The target is a Maf-like protein from Eumetazoa.

Target sequence: MLQPVMHILKQKTIILASGSPRRKELIENIGLKVILCPSLFEENLDPKSFDSFSAFVEETALQKVLEVEKRLLSEGKKPDVVIGADTMVALGTEMFGKPTSEAEAFTMLSRLSGRGHTVYTGVVIKTDDKIVKFTEKTNVFFGNVDDEQIKGYIATGEPM

Starting binder: QRSLTFEANGYEITVEFEEDEDDNGRRTLRIYVKPPGSDDPTRVLEIENFDPERDLDRAAEALALLKDRGILDDEDVVLLFLAIIFLVA

In silico complex, binder last:
């Protein structure tokens, strides 16, 4: 049963439009080949123009996918599947993007210390004819932590 | 709990992934299928103590069965299986 699905999937060119070492590793561990093609989409969407955080992260993920798809097609390449994701942290109505550096991660975690928050990850998987969009929500309580605990957590790579 | 909904040929497929903190972080994957015009989904897969490296083949088997029943085509299986991988990661 797995072999028929894997046979189909192994024939597909699968493009990962956003960096996620964990997700790339999981895909590769089950025997699929994925090509990393980081999106060049400049994230200029206004979160406040969306009805929900889920709608925002799903649209951002979609724009990442569309940029990569268009660029690869312009290079004479035709991906079968393009996968994109976008992550945001919400504390009440306040939104934080994915940190782009360890220094930014430190600042964000210092602000979240002792508070509950929600991590939203929008995922888009697109072929020529079809698209799947969904949002993963994780409620997180980041207890009161000192600077050394935050540095240790950043070193694990989890906030990135 | 994380979930997604996927529509194919009038059917609604729901995938749920739960981590039960009361049961030592026990992870459970469920797949439901709701026929067109029905209010009642049918559970077609439940895997308790879910381990992606061990159990993704059982999820793929469920999708292949839905394909054999004409509910999913090849493209649907690809999309939904990849979506499940991302959901459980």
């Amino acid at each position: 049963m797995l072999q028929p699905v894997m046979h189909i999937l192994k024939q597909k060119t699968i493009i990962l439009a956003s960096g996620s070492p964990r997700r790339k590793e999981l895909i590769e561990n089950i025997g699929l080949k994925v090509i990393l093609c980081p999106s060049l989409f400049e994230e200029n969407l206004d979160p406040k123009s969306f009805d929900s955080f889920s709608a925002f992260v799903e649209e951002t993920a979609l724009q990442k996918v569309l940029e990569v798809e268009k660029r690869l097609l312009s290079e004479g390449k035709k991906p079968d599947v393009v996968i994109g994701a976008d992550t945001m942290v919400a504390l009440g109505t306040e939104m934080f993007g994915k940190p782009t550096s360890e220094a930014e991660a430190f600042t964000m975690l210092s602000r979240l210390s002792g508070r509950g928050h929600t991590v939203y990850t929008g995922v888009v998987i697109k072929t020529d004819d079809k698209i799947v969009k969904f949002t993963e929500k994780t409620n997180v309580f980041f207890g009161n932590v000192d600077d050394e605990q935050i540095k240790g957590y950043i070193a694990t790579g989890e906030p990135m | 709990q994380r979930s997604l909904t996927f529509e194919a040929n009038g059917y609604e497929i729901t995938v749920e992934f739960e981590e039960d903190e009361d049961d030592n972080g026990r992870r459970t994957l469920r797949i439901y299928v709701k026929p067109p015009g029905s209010d009642d989904p049918t559970r077609v897969l439940e895997i308790e103590n879910f381990d992606p490296e061990r159990d993704l083949d059982r999820a793929a088997e469920a999708l292949a069965l839905l394909k054999d029943r004409g509910i999913l085509d090849d493209e649907d299986v690809v999309l939904l299986f990849l979506a499940i991988i991302f959901l459980v990661a």

Every binding outcome here is computed from a predicted structure, and neither is measured.

## Variant 1: F6I, L87V

The predicted effect of F6I and L87V on binding is essentially none. On the binder's first strand, Phe6 rests against target Val132, which isoleucine only grazes. In its second helix, Val87 keeps the contact Leu87 makes with target Phe134. Both sites seem to tolerate a smaller hydrophobic side chain, and the starting design remains the parent.

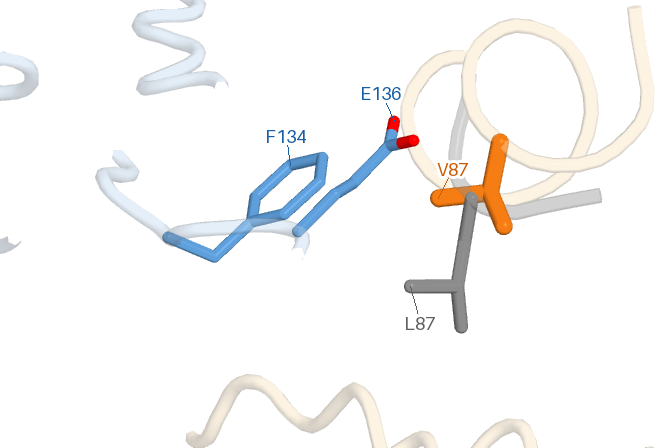
L87V beside target Phe134 and Glu136, with the old side chain gray, the new one orange and target residues blue. Each close-up shows one of several predicted models, with close polar atoms joined by dashes; the description keeps to bonds found in a majority of the models.

## Variant 2: E53K, F86H

Carrying E53K and F86H, the binder is predicted to bind like the parent. Binder position 53 only brushes target Asn29, whichever charge it bears. Binder Phe86 lies among target Leu16, Arg23, Ile27, Ile83 and Val123, and the smaller, more polar histidine gives up Leu16 and Ile27. The contacts do not explain why that costs so little. Neither change is kept.

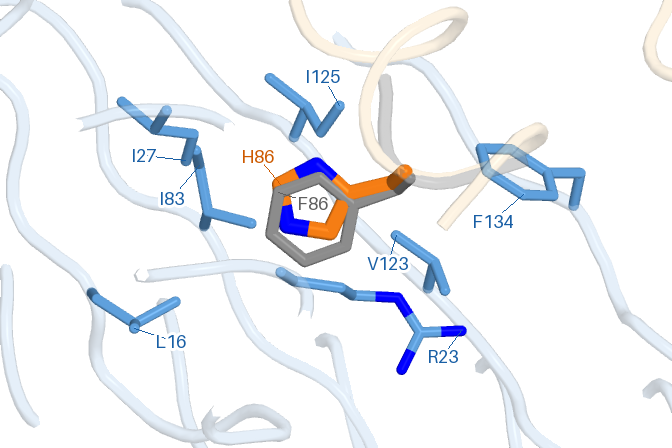
F86H among target residues including Leu16, Arg23, Ile27, Ile83 and Val123.

## Variant 3: V77Y, A83I

The short version for V77Y and A83I: binding is expected to stay the same. In the binder's second helix, Tyr77 meets target Val5 as valine does, while Ile83 settles against target Ile125 and Val132, which alanine hardly reaches. Binder Glu75, however, loses its hydrogen bond to target Thr127, perhaps offsetting the added packing. The parent stands.

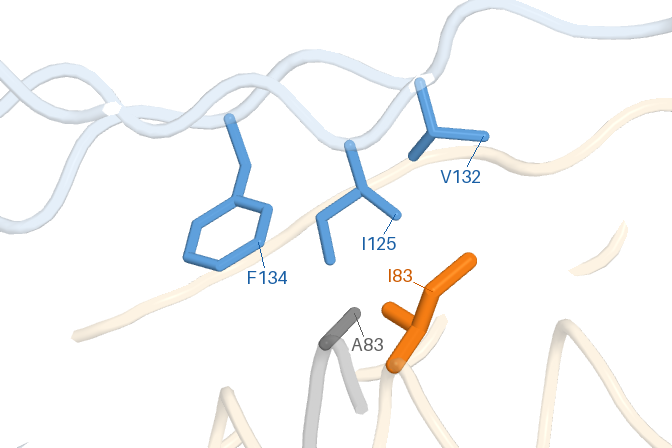
A83I with target Ile125, Val132 and Phe134.

## Variant 4: R2K, V77M, F81W

Predicted affinity following R2K, V77M and F81W turns out about unchanged. Binder Lys2 still touches target Glu136 but lacks arginine's salt bridge. In the second helix, Met77 adds target Pro4 to the old contacts and Trp81 adds target Met6. The gains and the loss may cancel, or each may matter little. None is carried forward.

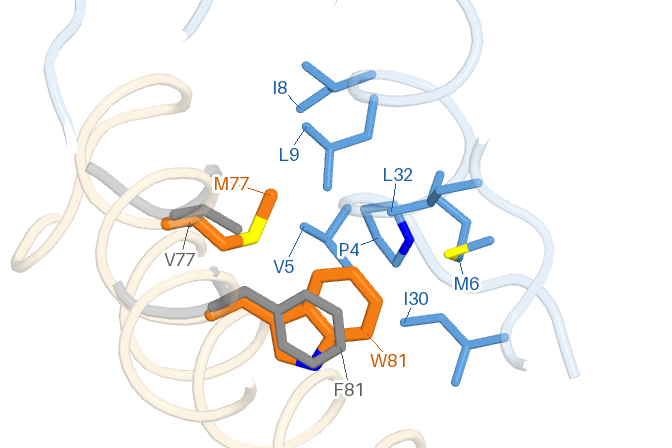
F81W and V77M near target Pro4, Val5, Met6, Leu9 and Ile30.

## Variant 5: F17L, D73S

For F17L and D73S, computed binding shows no real shift. Binder position 17, on the second strand, has no lasting target contact with either side chain. Binder Asp73, in a loop, skims target Lys130, and serine lets even that go. Both sites look peripheral, and the parent is retained.

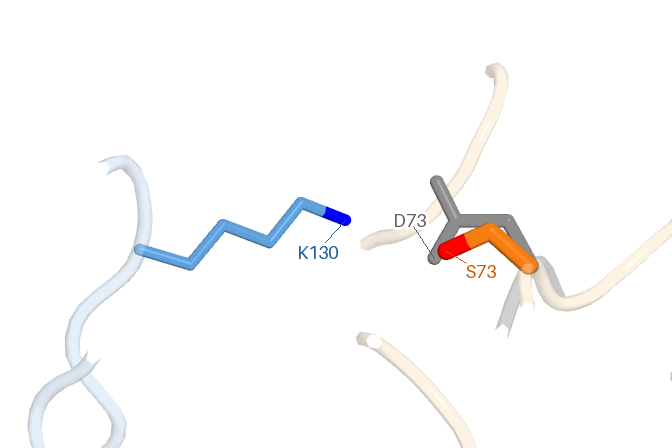
D73S and target Lys130.

## Variant 6: S3D, E53D

With S3D and E53D, the binder is modelled as binding much like the parent. Binder Ser3 lightly touches target Phe134 and Thr135, and aspartate grazes only Phe134. Shortening binder Glu53 removes its faint contact with target Asn29. Neither new carboxylate finds a partner, which probably accounts for the result, and both are dropped.

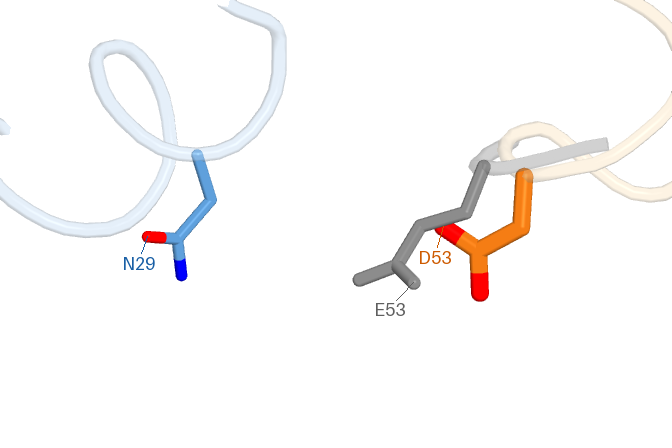
E53D and target Asn29.

## Variant 7: F81Y, A89N

In short, F81Y and A89N give better predicted binding. At the binder's C terminus, Asn89 preserves alanine's backbone hydrogen bond to target Arg22 and adds packing against target Leu26. Binder Tyr81 keeps target Val5 and Leu9 but releases Ile30.

Elsewhere, binder Phe86 gains target Leu26 and Ile125 while losing Val123, and binder Glu75 gains a hydrogen bond to the backbone of target Asp129. Fuller coverage of Leu26 is a plausible reason for the gain, though neither change can be credited alone. This variant becomes the parent.

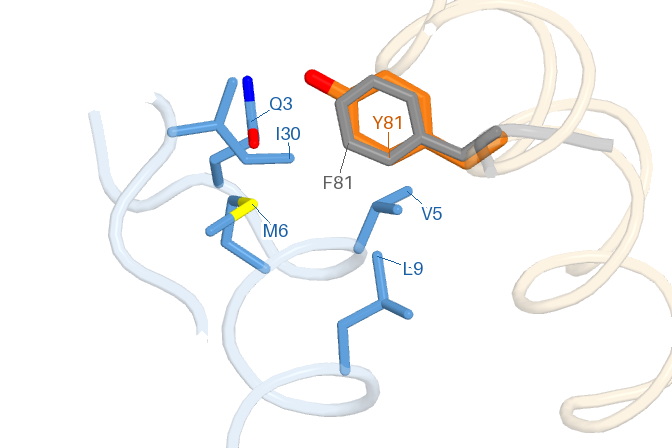
F81Y near target Gln3, Val5, Met6, Leu9 and Ile30.

## Variant 8: L4F, D57S, L87Q

Modelled affinity after L4F, D57S and L87Q comes out lower. Binder Phe4 contacts target Val132 and Phe134 just as leucine does, and binder position 57 stays marginal. Binder Gln87 still meets target Phe134, but puts a polar amide where leucine offers hydrocarbon, possibly a poorer match. The salt bridge from binder Asp73 to target Lys130 also disappears, as does the bond from binder Glu75 to target Asp129. The causes cannot be separated, and the parent stays.

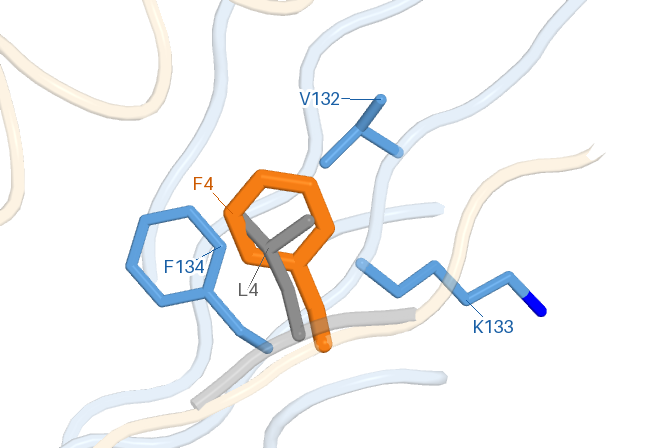
L4F alongside target Val132, Lys133 and Phe134.

## Variant 9: A60T, N89V

The predicted effect of A60T and N89V is a decrease in binding. In the binder's first helix, Ala60 sits against target Gln3 and Val5, whereas threonine contacts Leu2. Binder Val89 keeps target Leu26 but loses the backbone hydrogen bond to Arg22. Binder Tyr81 and Leu82 also come off target Val5 and Leu9, respectively, and find other partners, suggesting that the helices seat differently. Both changes are discarded.

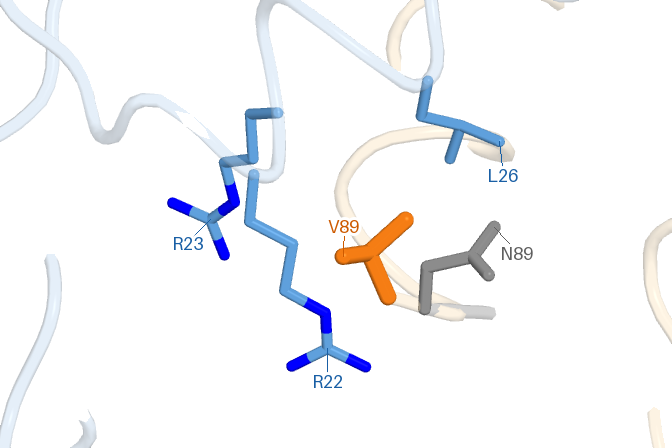
N89V with target Arg22, Arg23 and Leu26.

## Variant 10: D57A, A60Y, N89E

Carrying D57A, A60Y and N89E, the binder is expected to bind worse than the parent. Locally the contacts look attractive. Binder Tyr60 lies on target Val5, Met6 and Leu9 and hydrogen-bonds to the Val5 backbone, while binder Glu89 forms salt bridges with target Arg22 and Arg23. Binder Ala57 gives up only a glancing contact.

Yet, as in the previous variant, the backbone bond to target Arg22 is gone and binder Tyr81 leaves target Val5. Those shared losses may outweigh the new interactions. The parent is kept.

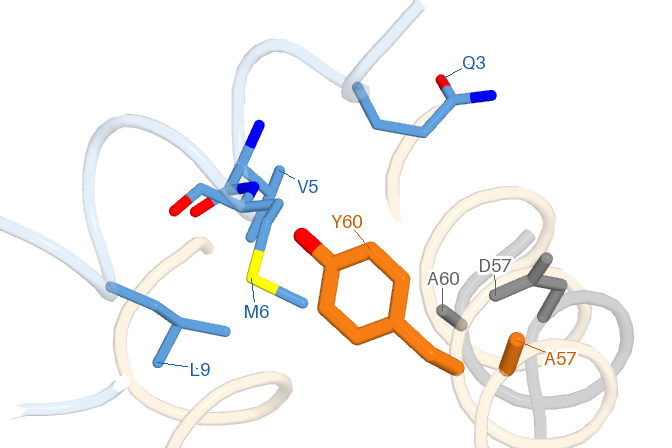
A60Y and D57A with target Gln3, Val5, Met6 and Leu9.

## Variant 11: F6L, E75D

The short version for F6L and E75D: stronger binding is predicted. Binder Leu6 retains phenylalanine's contacts with target Lys130 and Val132. Binder Asp75 gives up glutamate's hydrogen bonds to target Thr127 and Asp129, stays against Thr127, and forms a salt bridge with target Lys12. Target Lys130 meanwhile gains a backbone hydrogen bond with binder Glu7 and loses its salt bridge to binder Asp73. The new charge pair is an appealing explanation, but it is not tested alone. Both changes pass into the new parent.

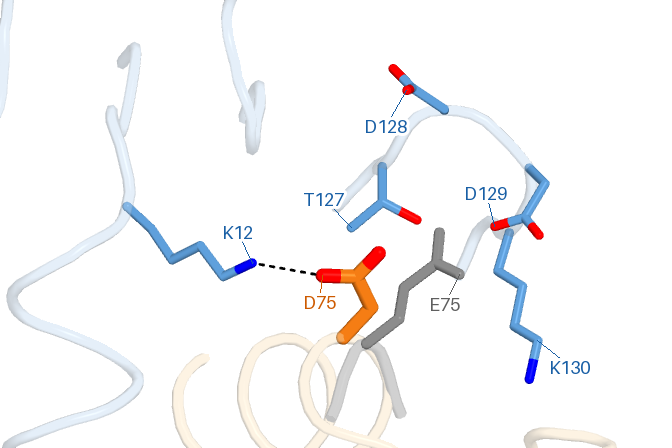
E75D among target Lys12, Thr127, Asp128, Asp129 and Lys130.

## Variant 12: R2E, S3F, A83D

Computed affinity following R2E, S3F and A83D turns out far lower. Binder Asp83 presses a carboxylate against target Ile125 and Val132, where alanine scarcely touches. Since isoleucine is tolerated there in variant 3, burying charge seems a likelier problem than size. Binder Glu2 also loses arginine's packing on target Glu136 and may repel it, while binder Phe3 only brushes target Phe134. None of the three is kept.

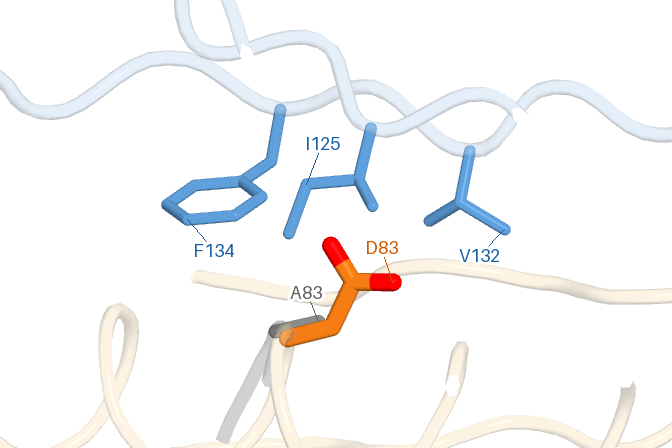
A83D with target Ile125, Val132 and Phe134.

## Variant 13: D22K, A64M, A83G

For D22K, A64M and A83G, the prediction is an increase in binding. In the binder's first helix, Ala64 hardly reaches target Val5, but the long, flexible methionine spreads over target Pro4, Val5 and Ile8. Binder position 22, in a loop, makes no lasting contact either way. Binder Gly83 remains in only light contact, while nearby Phe86 gains target Phe134. Covering more hydrophobic surface probably helps, although each change's share is unknown. All three are carried forward.

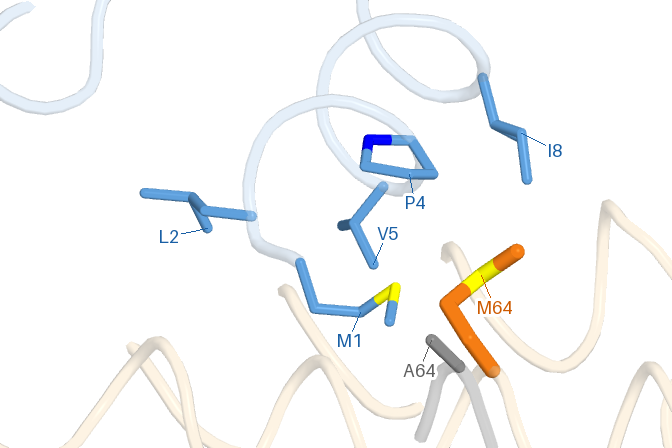
A64M near target Met1, Leu2, Pro4, Val5 and Ile8.

## Variant 14: L79F, I85V

With L79F and I85V, the binder is predicted to bind far worse than the parent. Binder Leu79 nestles among target Ile125, Lys126, Thr127, Lys130 and Val132. Phenylalanine loses Ile125 and Lys126 and picks up Ile131. Binder Leu6 also parts from target Lys130 and Val132, and binder Asp75 leaves target Thr127 and lies close to the like charge of Asp129. The rigid ring may be prying this region apart. Binder Val85 keeps isoleucine's contact with target Ile30, though it could still contribute. The parent stands.

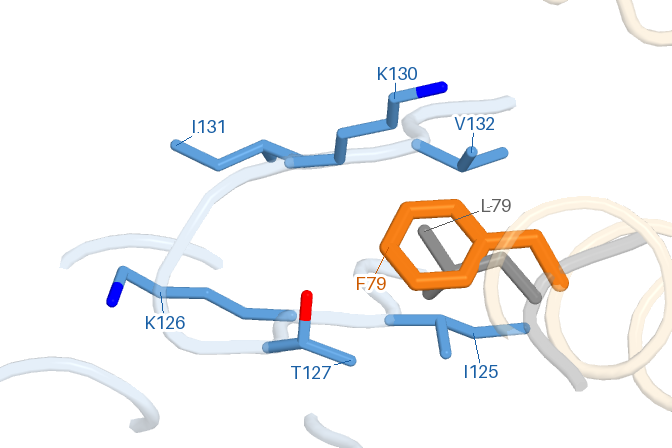
L79F among target Ile125, Lys126, Thr127, Lys130, Ile131 and Val132.

## Variant 15: A60L, D75N

In brief, A60L and D75N give weaker predicted binding. Binder Asn75 replaces the salt bridge to target Lys12 with a hydrogen bond and loses target Thr127. Binder Leu60 adds target Leu2, but binder Met64 and Lys67 come off target Ile8, and binder Tyr81 again leaves target Val5. Lost charge, added bulk or both could be responsible. Neither change is adopted.

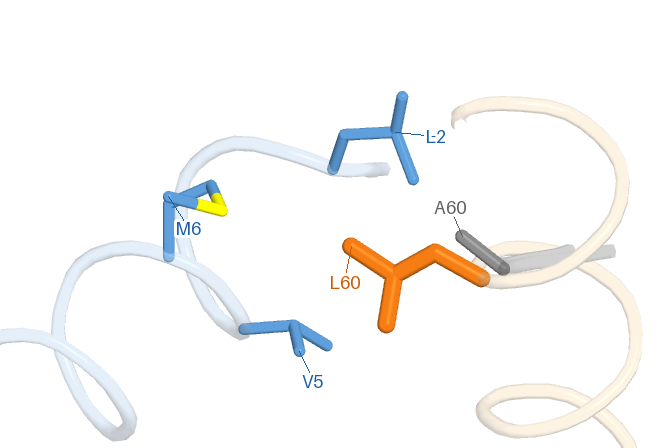
A60L with target Leu2, Val5 and Met6.

## What the target favors

The best design is variant 13, which carries F6L, D22K, A64M, E75D, F81Y, A83G and A89N. It is predicted to bind far better than the start, with a confidently modelled interface.

Final binder: QRSLTLEANGYEITVEFEEDEKDNGRRTLRIYVKPPGSDDPTRVLEIENFDPERDLDRAAEALMLLKDRGILDDDDVVLLYLGIIFLVN

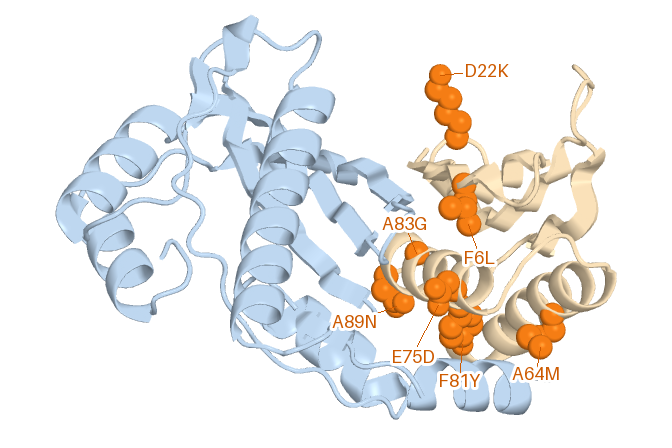
The final complex, with the target pale blue, the binder pale orange and side chains that differ from the start as orange spheres.

The predictions favor a largely hydrophobic face on the binder's second helix. Leu79 fits against target Ile125 and Val132, Tyr81 and Leu82 cover target Leu9, and Phe86 lies among target Leu26, Ile27, Ile83 and Phe134, although histidine is tolerated there. On the flanks, binder Leu4 and Leu6 cover the target strand around Val132, and a long nonpolar side chain at binder position 64 reaches target Pro4, Val5 and Ile8. The favored polar contacts include binder Asp75 paired with target Lys12, and binder Asn89 holding its backbone bond to target Arg22.

The cautions are inferences from combined changes. The predictions favor keeping binder position 60 small, since every variant that enlarges it fares worse and separates binder Tyr81 from target Val5. They also argue against an aromatic ring at binder position 79, an acid at 83 or 2, a polar side chain at 87, and removing the charge at 75. Added contacts seem most useful when the packing already in place is largely preserved.